Side-chain swaps in a nanobody against a DUF1844 protein

A largely helical surface that mixes hydrophobic and charged side chains asks a binder to cover the former without stranding the latter away from water. The DUF1844 domain-containing protein from a Planctomycetota bacterium posed this problem for a nanobody.

Target sequence: MACILPTLLHRASKGVIMSDASSALPEANFLTFCSGLCTQALMQLGEVPFPDSGQRQENLPFARYTIDILCILREKTQGNLTQEERSYLDAAIEDLQTRMAQKQS

Starting nanobody: QVQLQESGGGLVQAGGSLKLSCTASGLRLRIYNMGWFRQIARKKREFVASIGLTGDDTNYLDSVKGRFIISRDDAKNTLYLQMNSLKPEDTAVYYCAAAPGYEARVKPEEYDYWGQGTQVTVSS

A model of the two together, with the target as the first chain:
Amino acid sequence: MACILPTLLHRASKGVIMSDASSALPEANFLTFCSGLCTQALMQLGEVPFPDSGQRQENLPFARYTIDILCILREKTQGNLTQEERSYLDAAIEDLQTRMAQKQS
Amino acid sequence: QVQLQESGGGLVQAGGSLKLSCTASGLRLRIYNMGWFRQIARKKREFVASIGLTGDDTNYLDSVKGRFIISRDDAKNTLYLQMNSLKPEDTAVYYCAAAPGYEARVKPEEYDYWGQGTQVTVSS
């Protein structure tokens, strides 16, 4: 059973792109999955606008949760990632944790 | 605080070259798609080039293809635009921009962070 986000809509720039555009789905792989979670965390940090409202809103408890999921993924995939995947995941967690710390200080 | 800072602009004669840099602080370039846009006074920002997470996903405006080269150095947290064979019509303010996600983008509204711009002037 594949555990992949079924609605990875990382290119909905305020408008809803997902209507009947089945041919617009990104390739299903670990990088697209992690980048979706990273984008979600950035939205929850108030750094990127939410696609349905077009507005930036902070929800730090949700952002913490999403960052924790990324950390769990890093732990659970240890030794099983390509260098490209590991490089992305490490950079994403570092970027998000730095931003979270700045929001809480 | 997120900041994208462009540098390397200036005055150059037609046929010349310039290399623009965009150094990021407050974000890790590695996780962002990056792009260069340009703007002539009172006109909409025009897409110039974009590069995705892997560096292999590049797009160019047709009129600059073959003359401009976008590249990224994630270790230095810096985006580059090598501009060769410059023409007077390349005169503009050049902006770097960043967006999260998987694919490089070409529309300015898809970018969430923007630099202040650097002026490039190409004299005939």
């Amino acid at each position: 059973m594949a555990c992949i986000l079924p609605t990875l809509l990382h290119r909905a720039s305020k408008g809803v792109i997902m209507s009947d555009a089945s041919s617009a789905l990104p390739e299903a792989n670990f990088l697209t999955f992690c980048s979706g979670l990273c984008t979600q965390a950035l939205m929850q940090l108030g750094e990127v606008p939410f696609p349905d409202s077009g507005q930036r809103q902070e929800n730090l408890p949700f952002a913490r949760y999403t960052i924790d999921i990324l950390c769990i993924l890093r732990e659970k995939t240890q030794g099983n990632l390509t260098q490209e995947e590991r490089s992305y995941l490490d950079a994403a967690i570092e970027d998000l944790q730095t931003r979270m710390a700045q929001k809480q200080s | 605080q997120v900041q994208l800072q462009e540098s390397g602009g200036g005055l150059v004669q037609a046929g010349g070259s310039l290399k623009l840099s965009c150094t990021a602080s407050g974000l890790r370039l590695r996780i962002y798609n990056m792009g260069w846009f340009r703007q002539i006074a009172r006109k909409k920002r025009e897409f110039v080039a974009s590069i995705g997470l892997t560096g292999d996903d590049t797009n160019y405006l047709d009129s600059v293809k073959g003359r401009f080269i976008i590249s990224r150095d994630d270790a230095k947290n810096t985006l580059y635009l090598q501009m060769n064979s410059l023409k007077p019509e390349d005169t503009a303010v050049y902006y770097c921009a960043a967006a999260p996600g998987y694919e490089a983008r070409v529309k300015p509204e898809e970018y969430d962070y923007w630099g202040q711009g650097t002026q490039v002037t190409v004299s005939s």

All structures and binding outcomes were computed from modelled interfaces, not measured. Numbering is sequential along each chain, not by an antibody scheme. Swapped residues belong to the binder, and their contact partners to the target.

Trial 1 applied Y32N+Y102H to the starting design. Tyr32 in CDR1 touched target Leu42 and hydrogen-bonded to Arg99, while Tyr102 in CDR3 lay against Leu31 and Thr32. Predicted affinity was much lower. No reliable binding pose emerged, possibly because the smaller polar side chains covered the leucines poorly.

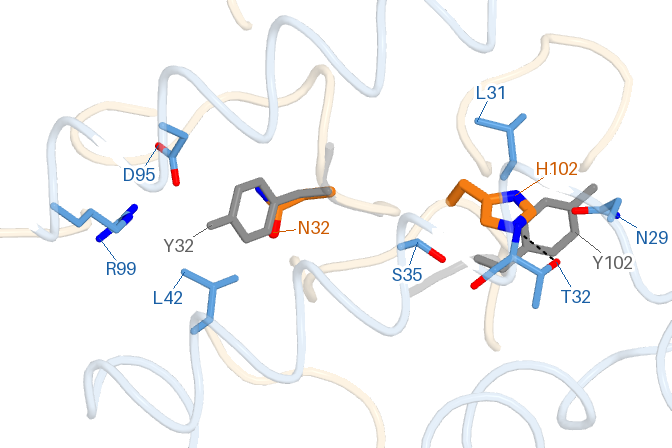
Y32N+Y102H near target Leu31, Thr32, Leu42 and Arg99, with old side chains gray, new ones orange and target residues blue. Throughout, dashed lines are the polar contacts of just the one model drawn; the description keeps to bonds found in a majority of the models.

Trial 2 tested R30Y+Y113W. Arg30 in CDR1 hydrogen-bonded to target Ser87 and the Glu84 backbone and lay along Tyr88 and Ala91. Tyr113 in CDR3 hydrogen-bonded to Glu47 and Arg99. The modelled interface deteriorated sharply. Tyr30 touched Ser87 and Ala91, and Trp113 touched Glu47 and Val48, but this apparently did not repay the lost hydrogen bonds.

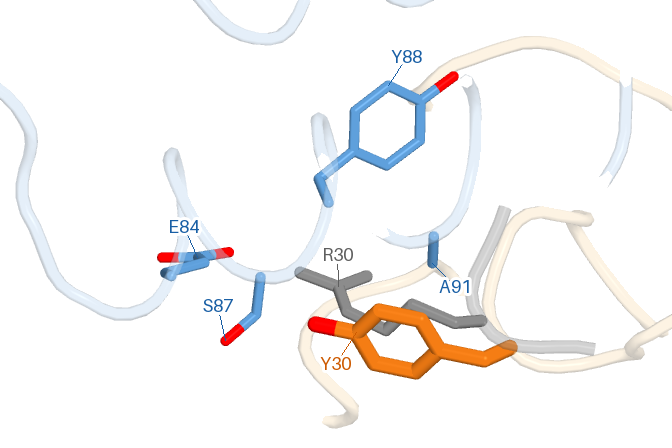
R30Y beside target Glu84, Ser87, Tyr88 and Ala91.

Trial 3 made R28K+Y102L. Arg28 in CDR1 touched target Ala91, formed a salt bridge with Glu94 and made a backbone hydrogen bond with Asp95. Tyr102 met Leu31 and Thr32. The pair was predicted to stabilize the complex and was carried forward. Lys28 preserved the arginine's interactions, while Leu102 additionally reached Ser35 and Tyr88, suggesting that a branched aliphatic group fitted there better than a flat ring.

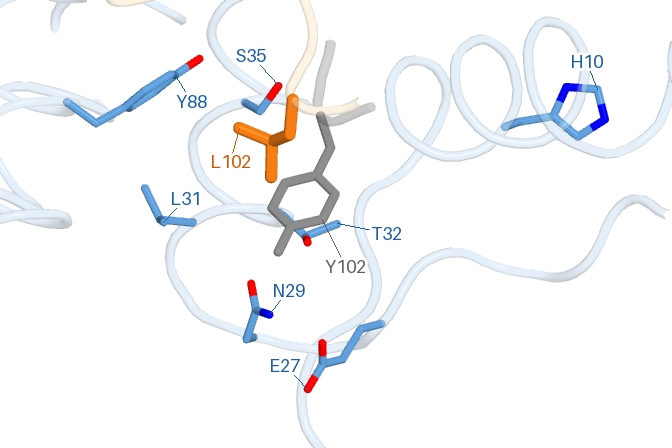
Y102L among target Leu31, Thr32, Ser35 and Tyr88.

In trial 4, G26H+L53I replaced a CDR1 glycine that by then only grazed target Asp95 and Arg99, and a CDR2 leucine resting on Tyr88. Predicted affinity was higher, and both swaps were kept. Ile53 stayed on Tyr88, His26 made a backbone hydrogen bond with Arg99, and binder Val2 also met that arginine, perhaps securing this edge of the interface.

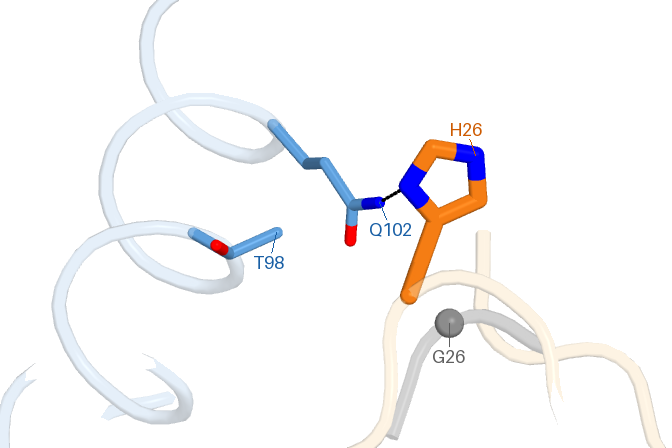
G26H near target Thr98 and Gln102.

Trial 5, I53L+A104G, changed the isoleucine on target Tyr88 and a CDR3 alanine with no steady contact. The modelled interface deteriorated. Leu53 still met Tyr88 but binder Leu102 no longer did, although binder Asp112 gained a salt bridge with target Arg56. Glycine may have loosened CDR3.

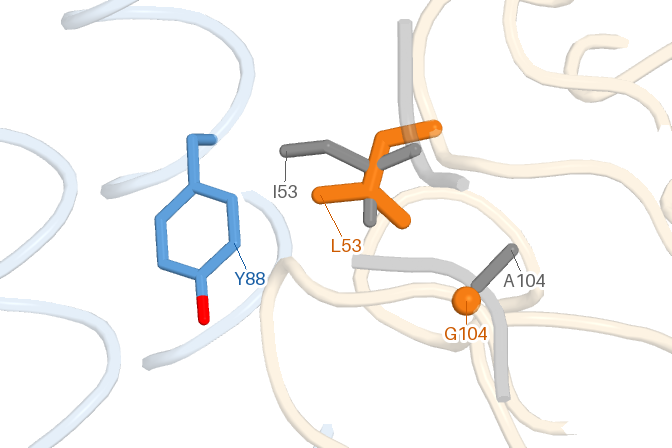
I53L+A104G with target Tyr88.

Trial 6 introduced Y32M+Y113L. Tyr32 now touched target Leu42 and hydrogen-bonded to Asp95, while Tyr113 bonded to Glu47 and Arg99. The swaps were predicted to destabilize the complex severely. The nanobody could not be placed reliably, perhaps because both rings and their hydroxyls were removed together.

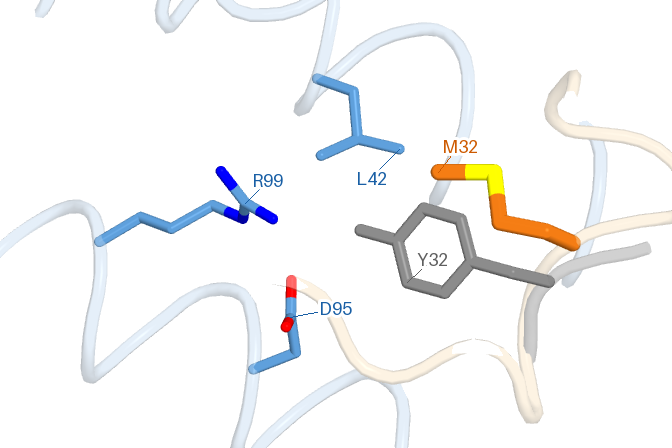
Y32M near target Leu42, Asp95 and Arg99.

Trial 7, R30F+L102F, altered the arginine bonded to target Glu84 and Ser87 and the leucine among Leu31, Thr32, Ser35 and Tyr88. Predicted affinity fell steeply, leaving no dependable pose. Phenylalanine cannot supply arginine's hydrogen bonds and may have fitted the leucine's space poorly.

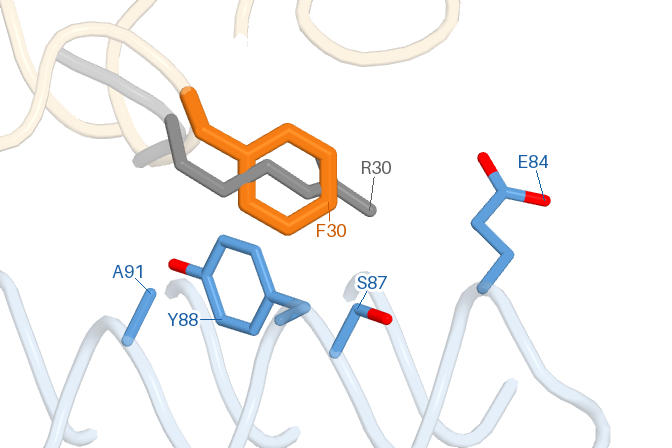
R30F beside target Glu84, Ser87, Tyr88 and Ala91.

Trial 8 combined R30N+P100D, replacing the same arginine and a CDR3 proline set against target Thr39, Leu42 and Val48. The modelled interface deteriorated greatly, and the binding geometry became uncertain. Asparagine probably lacked the reach, while aspartate would bring charge to a mostly nonpolar patch.

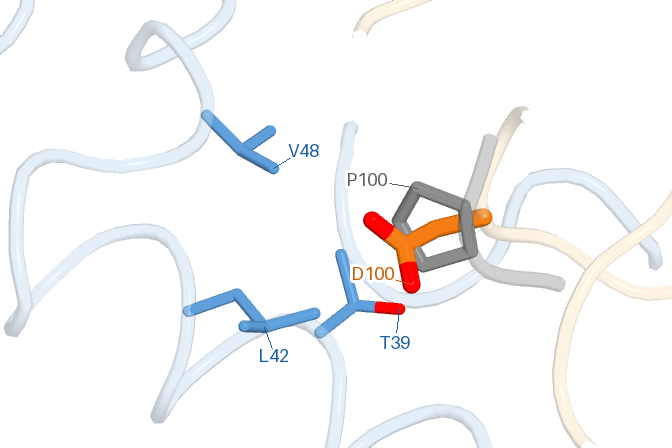
P100D, laid onto the earlier design's pose, near target Thr39, Leu42 and Val48.

In trial 9, H26I+Y113N changed the histidine whose backbone bonded to target Arg99 and the tyrosine spanning Glu47 and Arg99. Predicted affinity was far lower. Ile26 only brushed Asp95 and Gln102, Asn113 made no lasting contact, and binder Val2 left Arg99. Uncovering that arginine was a plausible cause.

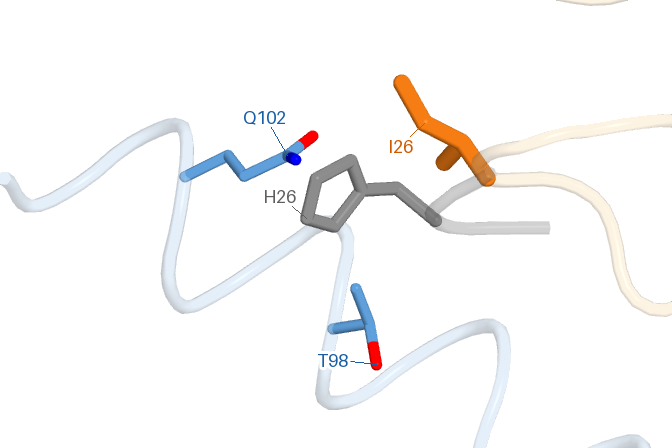
H26I near target Thr98 and Gln102.

Trial 10 made P100L+R105Y in CDR3. Pro100 lay on target Thr39, Leu42 and Val48, and Arg105 hydrogen-bonded to the Lys14 backbone. The pair was predicted to destabilize the complex strongly. Leu100 traded Val48 for Cys38 and a backbone bond with Arg11, which Tyr105 hardly reached. Binder Leu102 exchanged Leu31, Ser35 and Tyr88 for Ala12 and Pro26, suggesting a poorer seating of the loop.

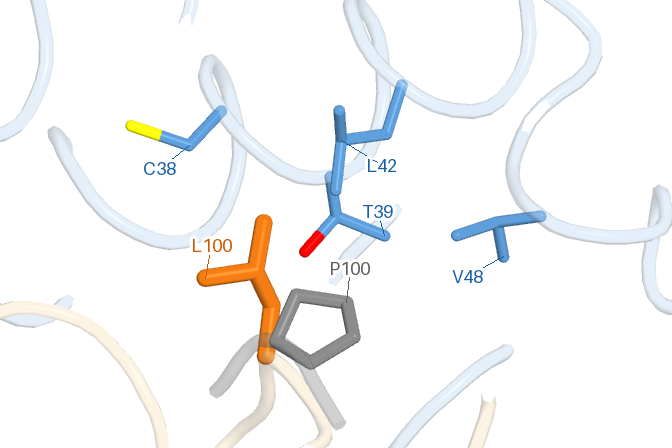
P100L among target Cys38, Thr39, Leu42 and Val48.

Trial 11 tested I31T+Y32E in CDR1. Ile31 nestled among target Tyr88, Ala91, Ala92 and Asp95, and Tyr32 met Leu42 and Asp95. Predicted affinity dropped sharply, with no trustworthy pose. Threonine offers less hydrophobic surface, and glutamate may have been repelled by Asp95.

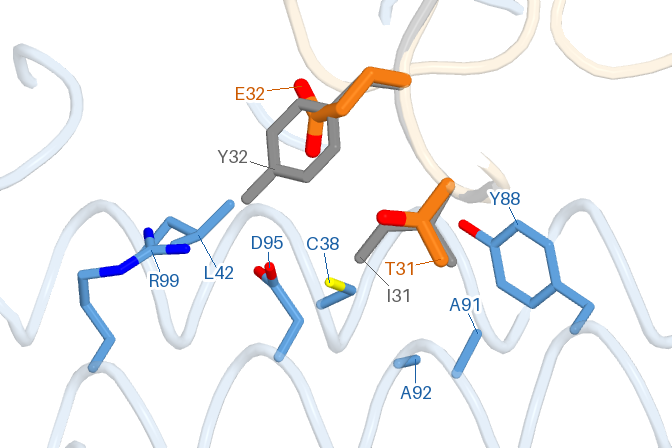
I31T+Y32E, laid onto the earlier design's pose, near target Leu42, Tyr88, Ala91, Ala92 and Asp95.

Trial 12, K28V+D112H, replaced charged residues: Lys28 paired with target Glu94, while Asp112 in CDR3 paired with Arg11 and touched Val48. The modelled interface improved, and this became the best design so far. Val28 lay against Ala91, Glu94 and Asp95 and kept the backbone hydrogen bond, while His112 covered Val48 and Pro49. Close fit apparently outweighed the salt bridges, which may gain little when exposed to water.

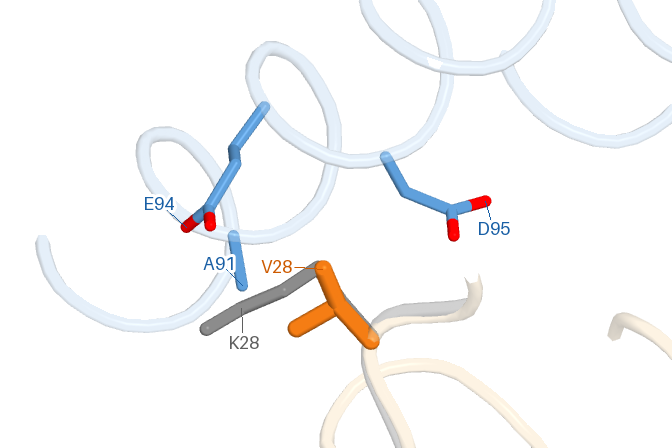
K28V beside target Ala91, Glu94 and Asp95.

Trial 13 applied R30G+P100V to the arginine bonded to target Glu84 and Ser87 and the proline on Thr39, Leu42 and Val48. Predicted affinity was lower. Gly30 scarcely met Tyr88, Val100 traded Val48 for Cys38, and binder His112 lost Pro49. The contacts did not explain why this loss was milder than with other replacements of Arg30.

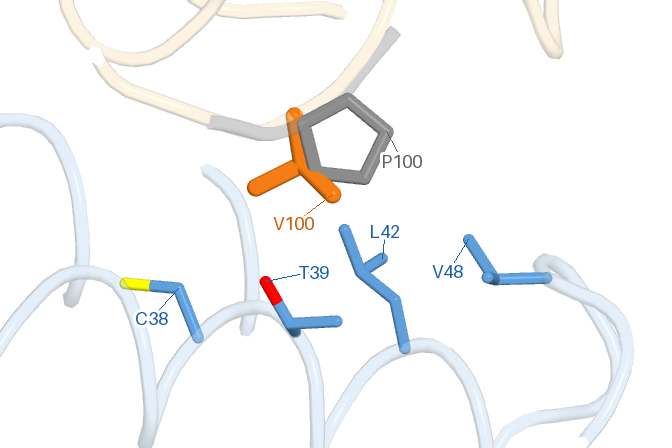
P100V among target Cys38, Thr39, Leu42 and Val48.

Trial 14, L102Y+H112D, restored starting residues where leucine touched target Leu31, Thr32, Ser35 and Tyr88 and histidine touched Val48 and Pro49. The reversions were predicted to destabilize the complex. Tyr102 kept only Leu31 and Thr32, and Asp112 only Val48, so reduced coverage was a likely cause.

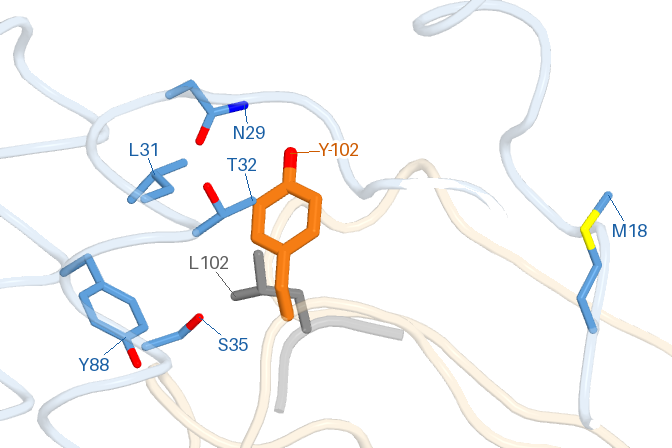
L102Y near target Leu31, Thr32, Ser35 and Tyr88.

In trial 15, L102V+Y113M changed that leucine and the tyrosine bonded to target Glu47 and Arg99. Predicted affinity was essentially unchanged, and the swaps were not kept. Val102 made only faint contact, and Met113 rested on Leu42 and Glu47. New hydrogen bonds, from binder Gln1 and His26 to target Gln102 and from binder Gln3 to target Arg99, may have offset the losses.

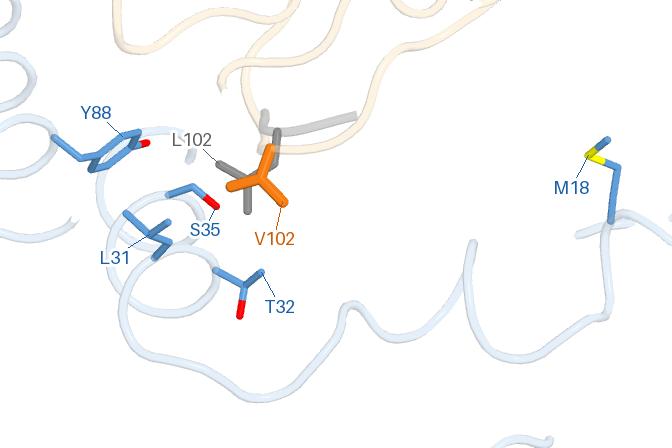
L102V near target Leu31, Thr32, Ser35 and Tyr88.

Trial 16 introduced V28K+Y32K. Val28 lay on target Ala91, Glu94 and Asp95, while Tyr32 touched Leu42 and hydrogen-bonded to Asp95 and Arg99. The modelled interface deteriorated severely, and no pose was convincing. Lys28 had been tolerated earlier, so suspicion fell on Lys32, which lacks the ring and could repel Arg99.

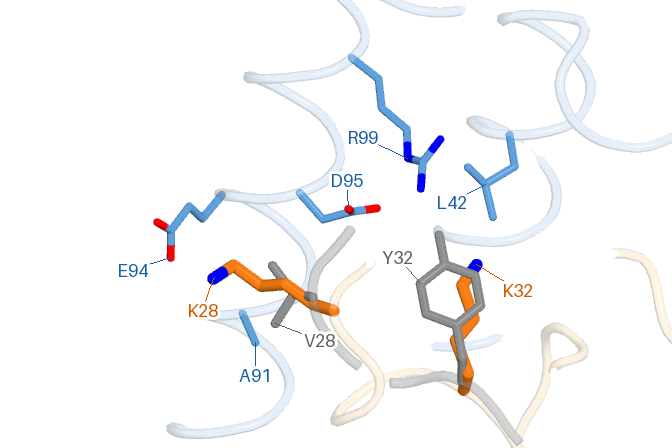
V28K+Y32K near target Leu42, Ala91, Glu94, Asp95 and Arg99.

Trial 17, L27I+Y113R, changed a CDR1 leucine that skimmed target Asp95 and Arg99 and the tyrosine bridging Glu47 and Arg99. Predicted affinity was much lower. Ile27 met Arg99, but binder Val2 and His26 lost it. Arg113 formed a salt bridge with Glu47 yet sat near target Arg56 and Arg99, where repulsion probably outweighed that gain.

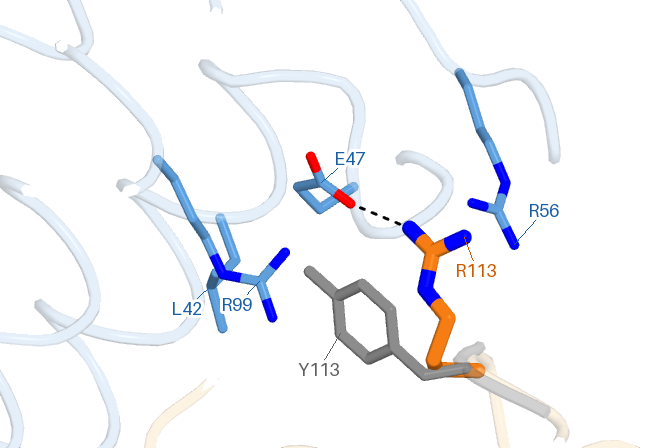
Y113R among target Leu42, Glu47, Arg56 and Arg99.

Trial 18 made R30A+G101L, replacing the arginine bonded to target Glu84 and Ser87 and a CDR3 glycine in marginal contact with Ser35 and Thr39. The pair was predicted to destabilize the complex greatly. No reliable pose remained; alanine removed the side-chain hydrogen bonds, and leucine may have crowded the helix.

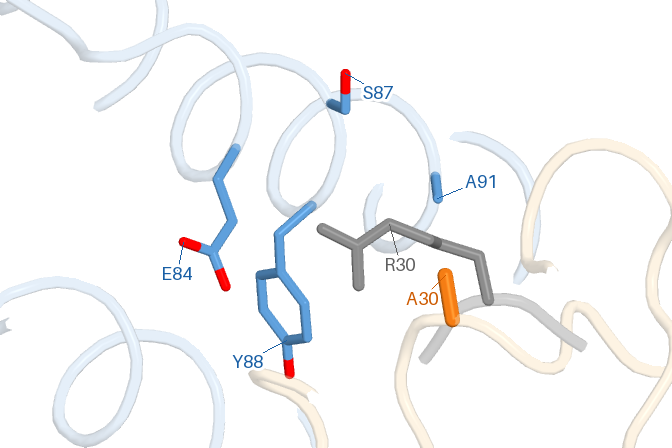
R30A beside target Glu84, Ser87, Tyr88 and Ala91.

The best design overall came from trial 12 and differed from the start by G26H+R28V+L53I+Y102L+D112H. Its interface was modelled confidently, and its predicted affinity was far higher than at the start.

Final nanobody: QVQLQESGGGLVQAGGSLKLSCTASHLVLRIYNMGWFRQIARKKREFVASIGITGDDTNYLDSVKGRFIISRDDAKNTLYLQMNSLKPEDTAVYYCAAAPGLEARVKPEEYHYWGQGTQVTVSS

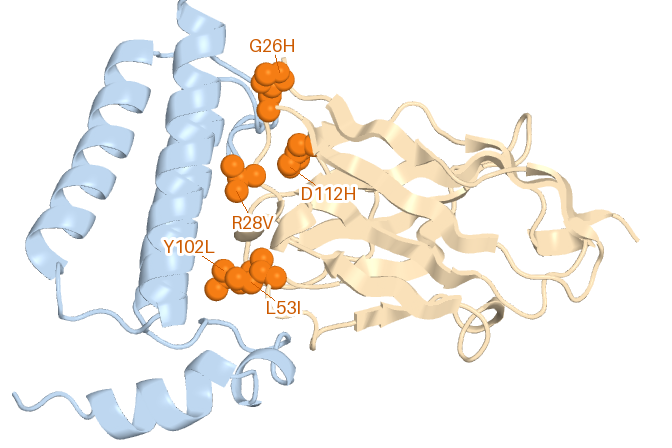
The final complex, with the target pale blue, the binder pale orange and side chains that differ from the start as orange spheres.

Because swaps came in pairs, preferences at single positions remain inferences. The predictions favored a CDR1 with Arg30 hydrogen-bonding to target Glu84 and Ser87, hydrophobic Ile31 against Tyr88, Ala91 and Ala92, and Tyr32 offering a ring to Leu42 and a hydroxyl to Asp95 and Arg99. Binder His26 and Val28 supplied backbone hydrogen bonds, with no charge needed at 28, and Ile53 rested on target Tyr88.

In CDR3, they favored compact Pro100 on target Thr39, Leu42 and Val48, branched Leu102 between Leu31 and Tyr88, and His112 over Val48 and Pro49. Binder position 113 suited tyrosine, with methionine tolerated in one pairing. They disfavored replacing Arg30, Tyr32 or Pro100, placing aromatic rings at 102, and bringing positive charge close to target Arg56 and Arg99.